Nanobody replacements against a small cyanobacterial metal-binding protein

The binder covers a mostly helical surface of a small metal-binding protein from Cyanobacteriota, where hydrophobic side chains lie among polar ones beside a short loop. The structures and binding outcomes described here are computational estimates, and none has been measured.

Target sequence: MSQEQQQRAKEAQEHAQESHKHGKMVEEMGQFLQQHAESSDDEQRGKLIEARGKSIQAHAKASLAHGKAAEDYGKSPQQSIESTEEHIKATEEHVKAAAEHVQATKEQLEKSKEILAKSKQHIDQLNIHPD

Starting nanobody sequence: EVQLVESGGGLVQPGGSLRLSCAASGVTSSRYGMGWFRQAPGKGREFVATHGSKRSGGRTNYADSVKGRFTISRDNAGNSVYLQMNSLRAEDTAVYYCLFLQFSSSPPDGFSFYWGQGTQVTVSS

Modelled complex:
């Protein structure tokens, strides 16, 4: 029982650490965009992506802290309820981190789709069709 | 689509040097940025260096951990970037990834990121 709770808490911590790595990369990509942006719109998008990366990291850190608490409480059968409560909190923070990661990716994807749609529209207006 | 080919990785002794290359093909805009990230075993991908386009003044930036040892440069005629790595240390061991950021040349304004496949650098005695 308590060994199983500890193992689940360790797995939650591993997921939190992975989310933190992803958040750091998102932050740095936002900074990369800002360093090369020549319009205020692209600079602001870079700032948004950077802020999402920082938010991912904050939620990942919170998830890690709750996972460590769940592991510690799981060492004692008398604290099994506390262990479960902390595991739930770790999961809630991980979901928030994942949601922010999805939003950061989606914004880049939506812009690419917009560019593609404009290209297709111009091709159709010229009556050019792929073979 | 932009495609990136990294090369120049390998095995080198501490204190040695390597020069990484990243060649971009399929570039459709003169507005772009290029740079390098790296990922050590068990760690996340981290920024190393970047070089701005000619239009942005060719500004360079480096991670603190590589300043004074690494130099990023660009090919005048092509869409290639180079990373000269000197005074290599064991902690520089990583897969090095080229990152390409391209801005739209016509409305609506936008950007796209492209990653290379990575090239391994191993610093070991």
């Amino acid at each position: 029982m308590s060994q199983e709770q500890q193992q689940r808490a360790k797995e939650a911590q591993e997921h939190a650490q992975e989310s933190h790595k992803h958040g750091k990369m998102v932050e740095e990509m936002g900074q990369f965009l800002q360093q090369h942006a020549e319009s205020s719109d692209d600079e602001q998008r870079g700032k948004l992506i950077e802020a999402r990366g920082k938010s991912i990291q904050a939620h990942a850190k919170a998830s890690l802290a709750h996972g460590k608490a769940a592991e510690d409480y799981g060492k004692s059968p008398q604290q099994s309820i506390e262990s479960t409560e902390e595991h739930i909190k770790a999961t809630e923070e991980h979901v928030k981190a994942a949601a922010e990661h999805v939003q950061a990716t989606k914004e880049q994807l939506e812009k690419s789709k917009e560019i593609l749609a404009k290209s297709k529209q111009h091709i159709d207006q010229l009556n050019i069709h792929p073979d | 689509e932009v495609q990136l080919v990294e090369s120049g990785g390998g095995l080198v002794q501490p204190g040695g040097s390597l020069r990484l290359s990243c060649a971009a093909s399929g570039v459709t805009s003169s507005r772009y940025g290029m740079g390098w990230f790296r990922q050590a075993p068990g760690k996340g991908r981290e920024f190393v260096a970047t070089h701005g386009s000619k239009r942005s003044g060719g500004r360079t930036n480096y991670a603190d951990s590589v300043k004074g040892r690494f130099t990023i440069s660009r090919d005048n005629a092509g869409n290639s970037v180079y990373l000269q790595m000197n005074s290599l240390r064991a902690e520089d061991t990583a897969v090095y990834y080229c990152l390409f950021l391209q801005f739209s040349s016509s409305p609506p304004d936008g950007f796209s990121f492209y990653w290379g496949q990575g090239t391994q650098v191993t610093v070991s005695s």

Numbering runs sequentially along each chain, without an antibody scheme. At the start, the nanobody's framework lies against target Met25, Glu28, Met29 and Phe32, while CDR3 reaches across Leu33 and His36 toward Arg45 and Gln108. Each mutant is made from, and compared with, the best design so far, called the template.

Our calculations indicate that p.Leu101Phe, in CDR3, strongly disfavors complex formation. The leucine rests against target Phe32, Leu33 and His36, whereas the mutant cannot be placed reliably on the target. Phenylalanine is also hydrophobic, so its larger, rigid ring may be the difficulty.

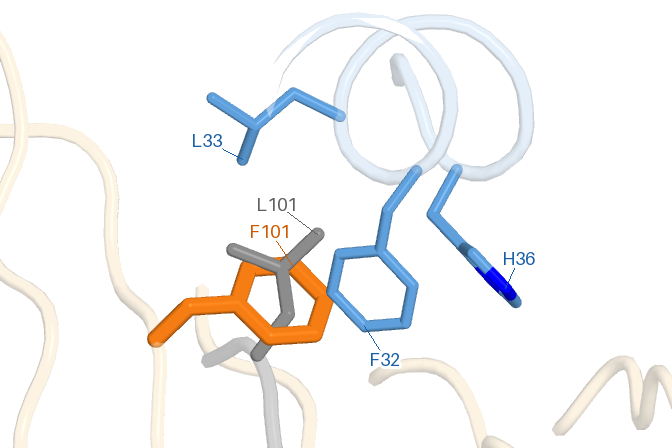
The p.Leu101Phe site with target Phe32, Leu33 and His36; close-ups show the old side chain gray, the new one orange and target residues blue. The close-ups each come from a single predicted structure, whose polar contacts are dashed; a bond that most other predictions lack is treated as absent in the text.

The CDR3 replacement p.Ser104Gly yields a binder predicted to grip the target more firmly than the template. Neither residue has a lasting target contact, but binder Phe111 now also meets target Lys111. Glycine may free the loop to settle differently. This mutant becomes the template.

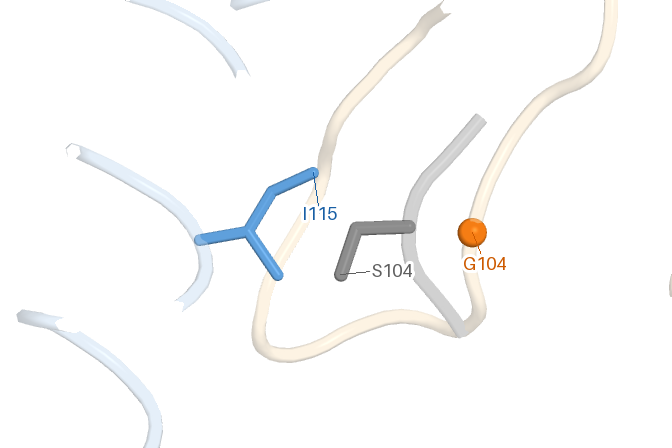
The p.Ser104Gly site with target Ile115.

With p.Leu99Ser, also in CDR3, the modelled hold on the target is much looser. Leucine lies against target Phe32, and with serine no dependable binding arrangement emerges. A small hydroxyl side chain is probably poor cover for that aromatic ring.

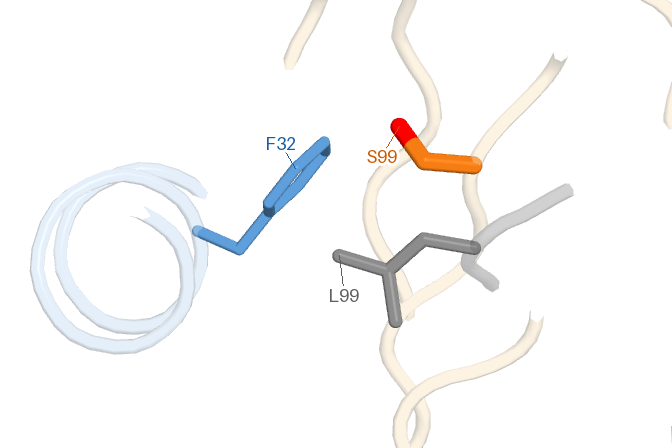
The p.Leu99Ser site with target Phe32.

The CDR3 mutant p.Asp109Tyr, set against the template, is a far weaker predicted binder. Aspartate hydrogen-bonds to target Ser39, although it sits near the like charges of Asp41 and Asp42. Tyrosine removes the charge and the bond and finds no stable partner. A contact gained between binder Arg31 and target Glu38 does not compensate.

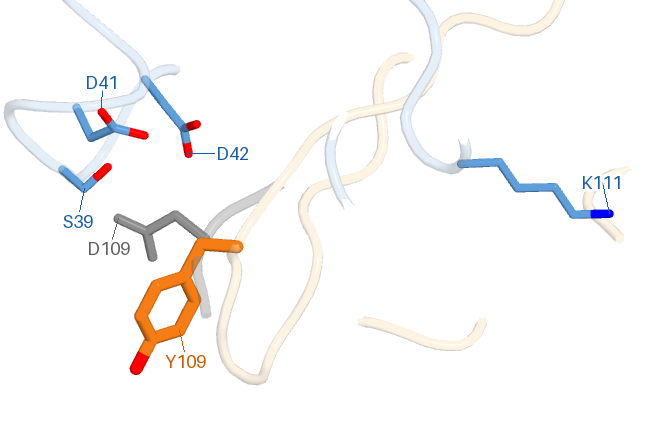
The p.Asp109Tyr site with target Ser39, Asp41, Asp42 and Lys111.

Calculations indicate that p.Asp109Gln is about neutral toward complex formation, and the template stays. Glutamine also gives up the Ser39 bond and only grazes target Ile115, while binder Arg59 gains hydrogen bonds to the backbone of target Gln35 and His36. The Ser39 bond thus appears dispensable, and its loss alone cannot explain the tyrosine result.

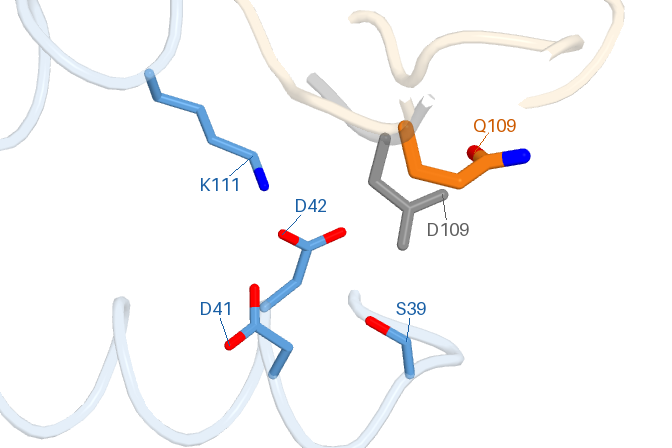
The p.Asp109Gln site with target Ser39, Asp41, Asp42 and Lys111.

In CDR3, p.Phe111Leu yields a binder expected to grip far less firmly. The phenylalanine nestles among target Leu33, Arg45, Gln108 and Lys111, and the mutant has no credible placement. Leucine may lack the reach and flat face needed to cover the hydrocarbon parts of these side chains.

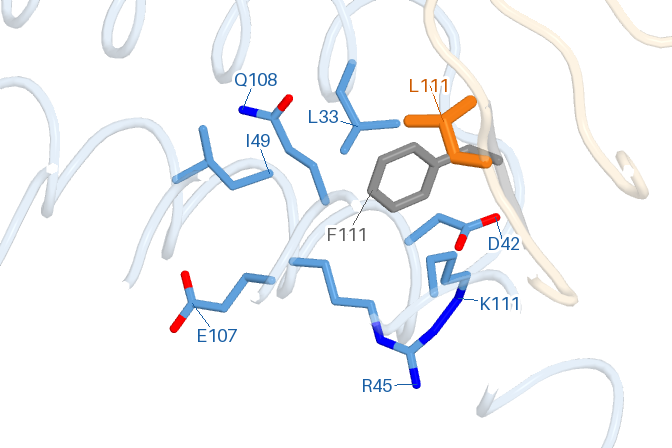
The p.Phe111Leu mutant overlaid on the template's pose, with target Leu33, Arg45, Ile49, Gln108 and Lys111 among the residues drawn.

For p.Arg31His, in CDR1, the computed hold is much looser. Arginine forms a salt bridge with Glu38 in the target's loop, while the histidine mutant yields no trustworthy complex. Histidine is shorter and mostly uncharged at neutral pH, which likely makes it a poor partner for the carboxylate.

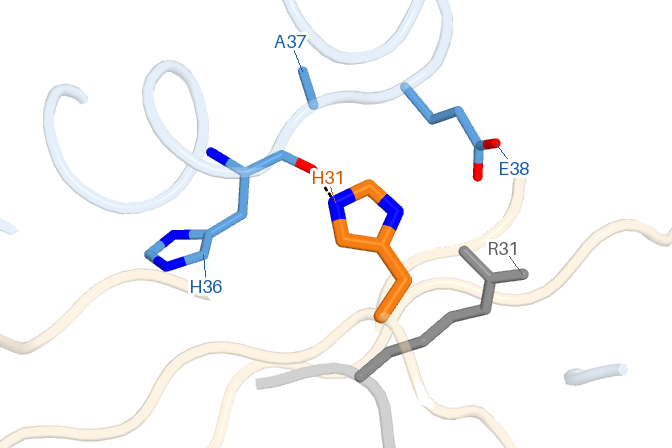
The p.Arg31His site with target His36, Ala37 and Glu38.

The p.Asp109Pro mutant is predicted to be a much weaker binder than the template. Proline loses the bond to target Ser39 and makes no regular contact, and binder Phe111 parts from target Lys111. Since glutamine is tolerated here, the cause may be proline's constraint on the CDR3 backbone.

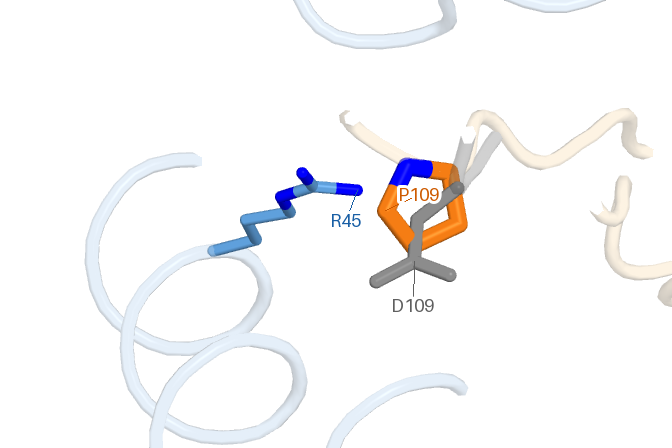
The p.Asp109Pro site with target Arg45, the old binder overlaid on the new pose.

Our calculations suggest that p.Thr50Ser, in CDR2, disfavors complex formation. Threonine touches target Phe32 and hydrogen-bonds to His36. Serine touches both but bonds to Gln35 instead, and binder Ser53 gains a hydrogen bond to target Glu38. Threonine's methyl group may help aim the hydroxyl at His36, though the contacts do not settle this.

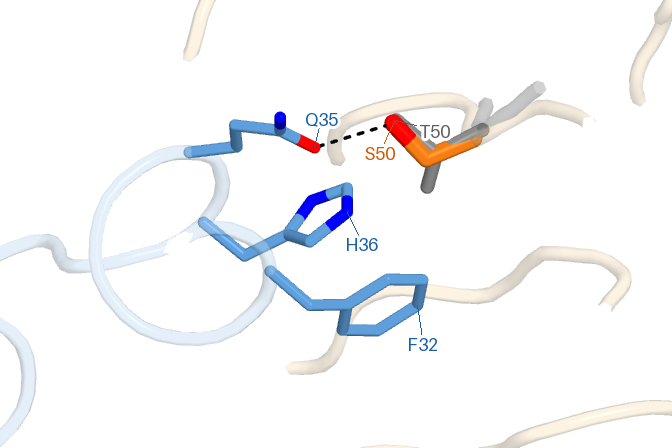
The p.Thr50Ser site with target Phe32, Gln35 and His36.

The CDR3 replacement p.Gly110Arg yields a binder predicted to grip about as firmly as the template, and it is not carried forward. Glycine skims target Lys111 and Ile115. Arginine brushes Asp41, Asp42, Arg45 and Lys111 without forming a salt bridge, perhaps because these charges are mixed. Binder Phe111 loses target Lys111 here too, so that contact seems inessential.

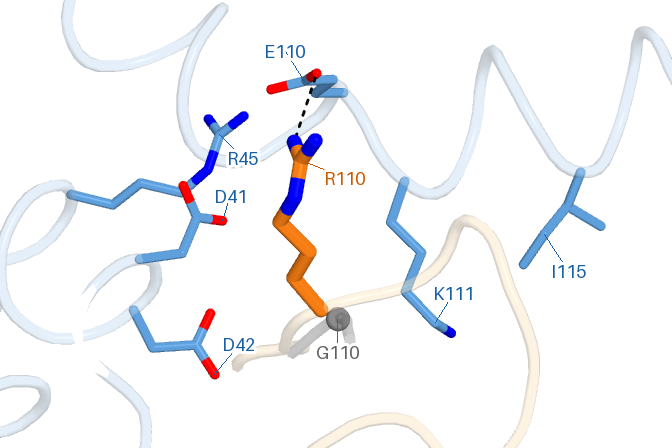
The p.Gly110Arg site with target Asp41, Asp42, Arg45, Glu110, Lys111 and Ile115.

With p.Ser112Gln, in CDR3, the modelled hold is tighter. The old serine only grazes target Ser112, and the longer glutamine adds a light touch on Ile115. More changes in CDR2, where binder His51 lies against target His36 and bonds through its backbone to Gln35, and binder Ser53 bonds to the Gln35 backbone. Binder Leu101 loses target His36. The benefit may therefore be indirect, through a small reseating of the nanobody. This mutant becomes the template.

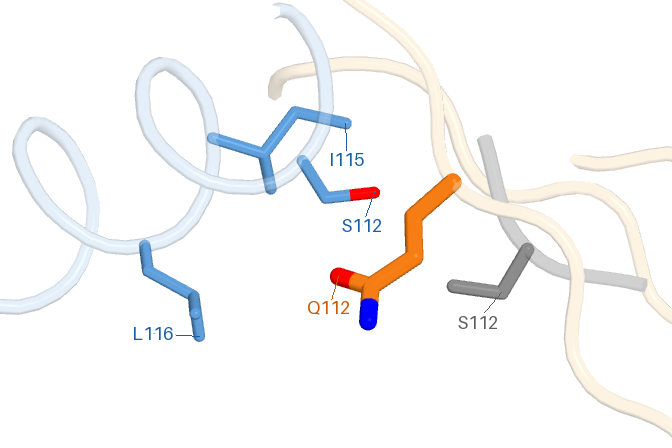
The p.Ser112Gln site with target Ser112, Ile115 and Leu116.

The p.Arg31Lys mutant, set against this template, is a far weaker predicted binder. Lysine keeps the positive charge, yet the salt bridge to target Glu38 dwindles to a slight touch. The nanobody shifts, bringing its Asn61 against target Gln35 and losing the His51 and Ser53 contacts. Together with the histidine result, this suggests that arginine's reach and forked guanidinium group matter beyond charge.

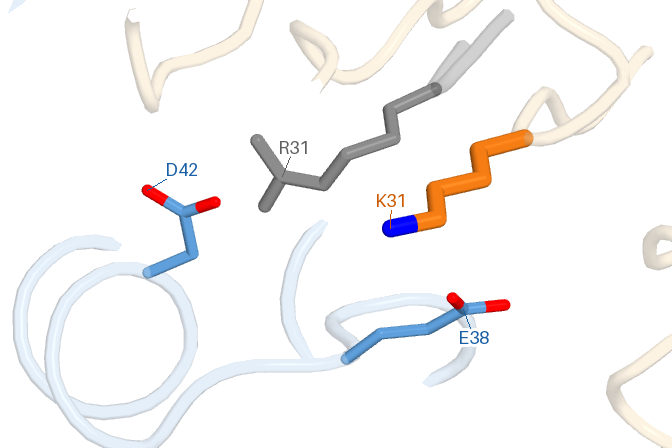
The p.Arg31Lys site with target Glu38 and Asp42.

Calculations indicate that p.Leu101Ala strongly disfavors complex formation. In this template the leucine covers target Phe32 and Leu33, and with alanine the placement becomes uncertain. A methyl group probably leaves a gap. As phenylalanine also fares badly, the site seems to need a close match in size and shape.

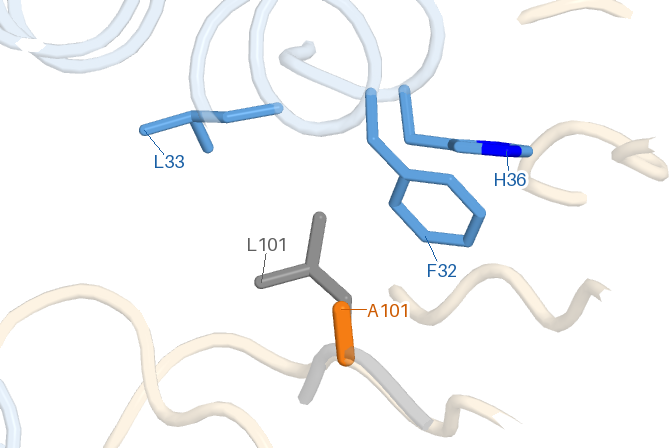
The p.Leu101Ala mutant overlaid on the template's pose, with target Phe32, Leu33 and His36.

In CDR3, p.Pro108Tyr yields a binder expected to grip less firmly. Proline has no persistent target contact, whereas tyrosine lies against target Ile115, Lys118 and Ser119. The nanobody shifts, however, and although its Leu101 regains target His36, its His51 and Ser53 contacts disappear. The new peripheral contact may come at the expense of CDR2's fit.

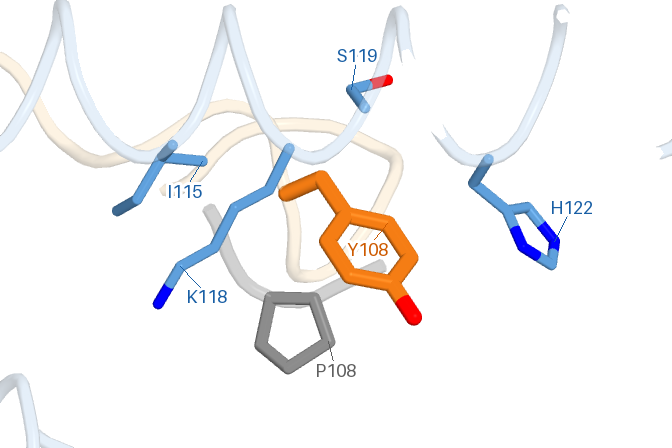
The p.Pro108Tyr site with target Ile115, Lys118, Ser119 and His122, the old binder overlaid on the new pose.

For p.Phe111Tyr, the computed hold is looser. Both rings contact target Leu33, Arg45, Ile49 and Gln108. Binder Thr50 and Leu101 come against target His36, but the His51 and Ser53 contacts are again lost. Keeping the ring appears less damaging than switching to leucine, although the added hydroxyl may be awkward to accommodate.

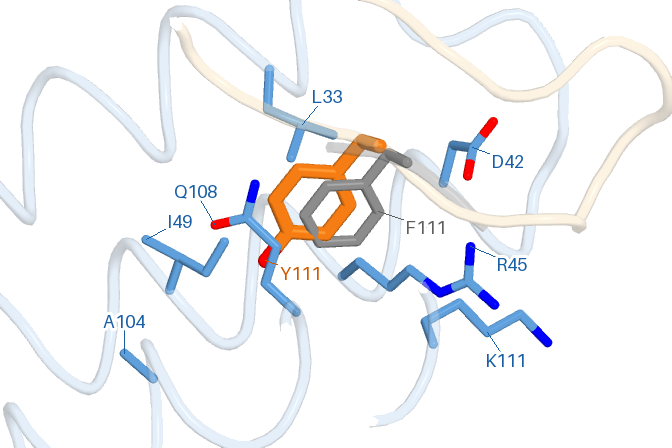
The p.Phe111Tyr site with target Leu33, Arg45, Ile49 and Gln108 among the residues drawn.

The CDR1 mutant p.Gly35Phe is predicted to be a much weaker binder than the template. Glycine makes only a glancing contact with target Phe32, and the mutant finds no convincing position on the target. The absence of a side chain probably leaves room for Phe32, which a new ring would crowd.

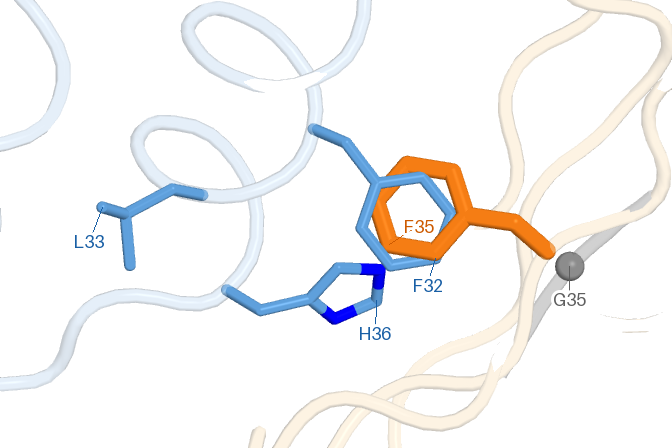
The p.Gly35Phe mutant overlaid on the template's pose, with target Phe32, Leu33 and His36.

The best design overall is p.Ser104Gly/p.Ser112Gln, which has a confidently modelled interface and is predicted to bind far better than the starting nanobody.

Final sequence: EVQLVESGGGLVQPGGSLRLSCAASGVTSSRYGMGWFRQAPGKGREFVATHGSKRSGGRTNYADSVKGRFTISRDNAGNSVYLQMNSLRAEDTAVYYCLFLQFGSSPPDGFQFYWGQGTQVTVSS

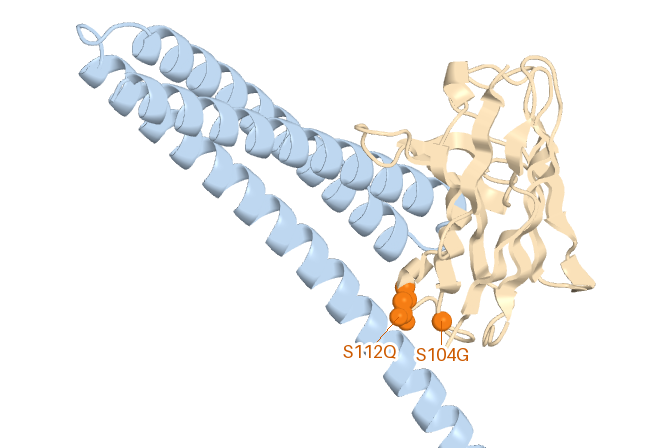
The whole final complex, with the target pale blue, the binder pale orange and the side chains that differ from the start as orange spheres.

For this target, the predictions favor a closely fitted hydrophobic surface over Phe32 and Leu33. On the binder, that means leucine at 99 and 101, room left by Gly35, and phenylalanine at 111, reaching toward target Arg45, Ile49 and Gln108. Binder Phe37, Phe47, Phe103, Phe113 and Trp115 extend this surface, though no mutant tests them.

At the polar edge, the predictions favor binder Arg31 against target Glu38, threonine at 50, and CDR2 seated against target Gln35 and His36. The predicted gains come from Gly104 and Gln112, CDR3 residues with little direct contact, while glutamine at 109 and arginine at 110 are merely tolerated. The models argue against resizing the central side chains, substituting lysine or histidine for Arg31, and placing tyrosine at 108, 109 or 111 or proline at 109.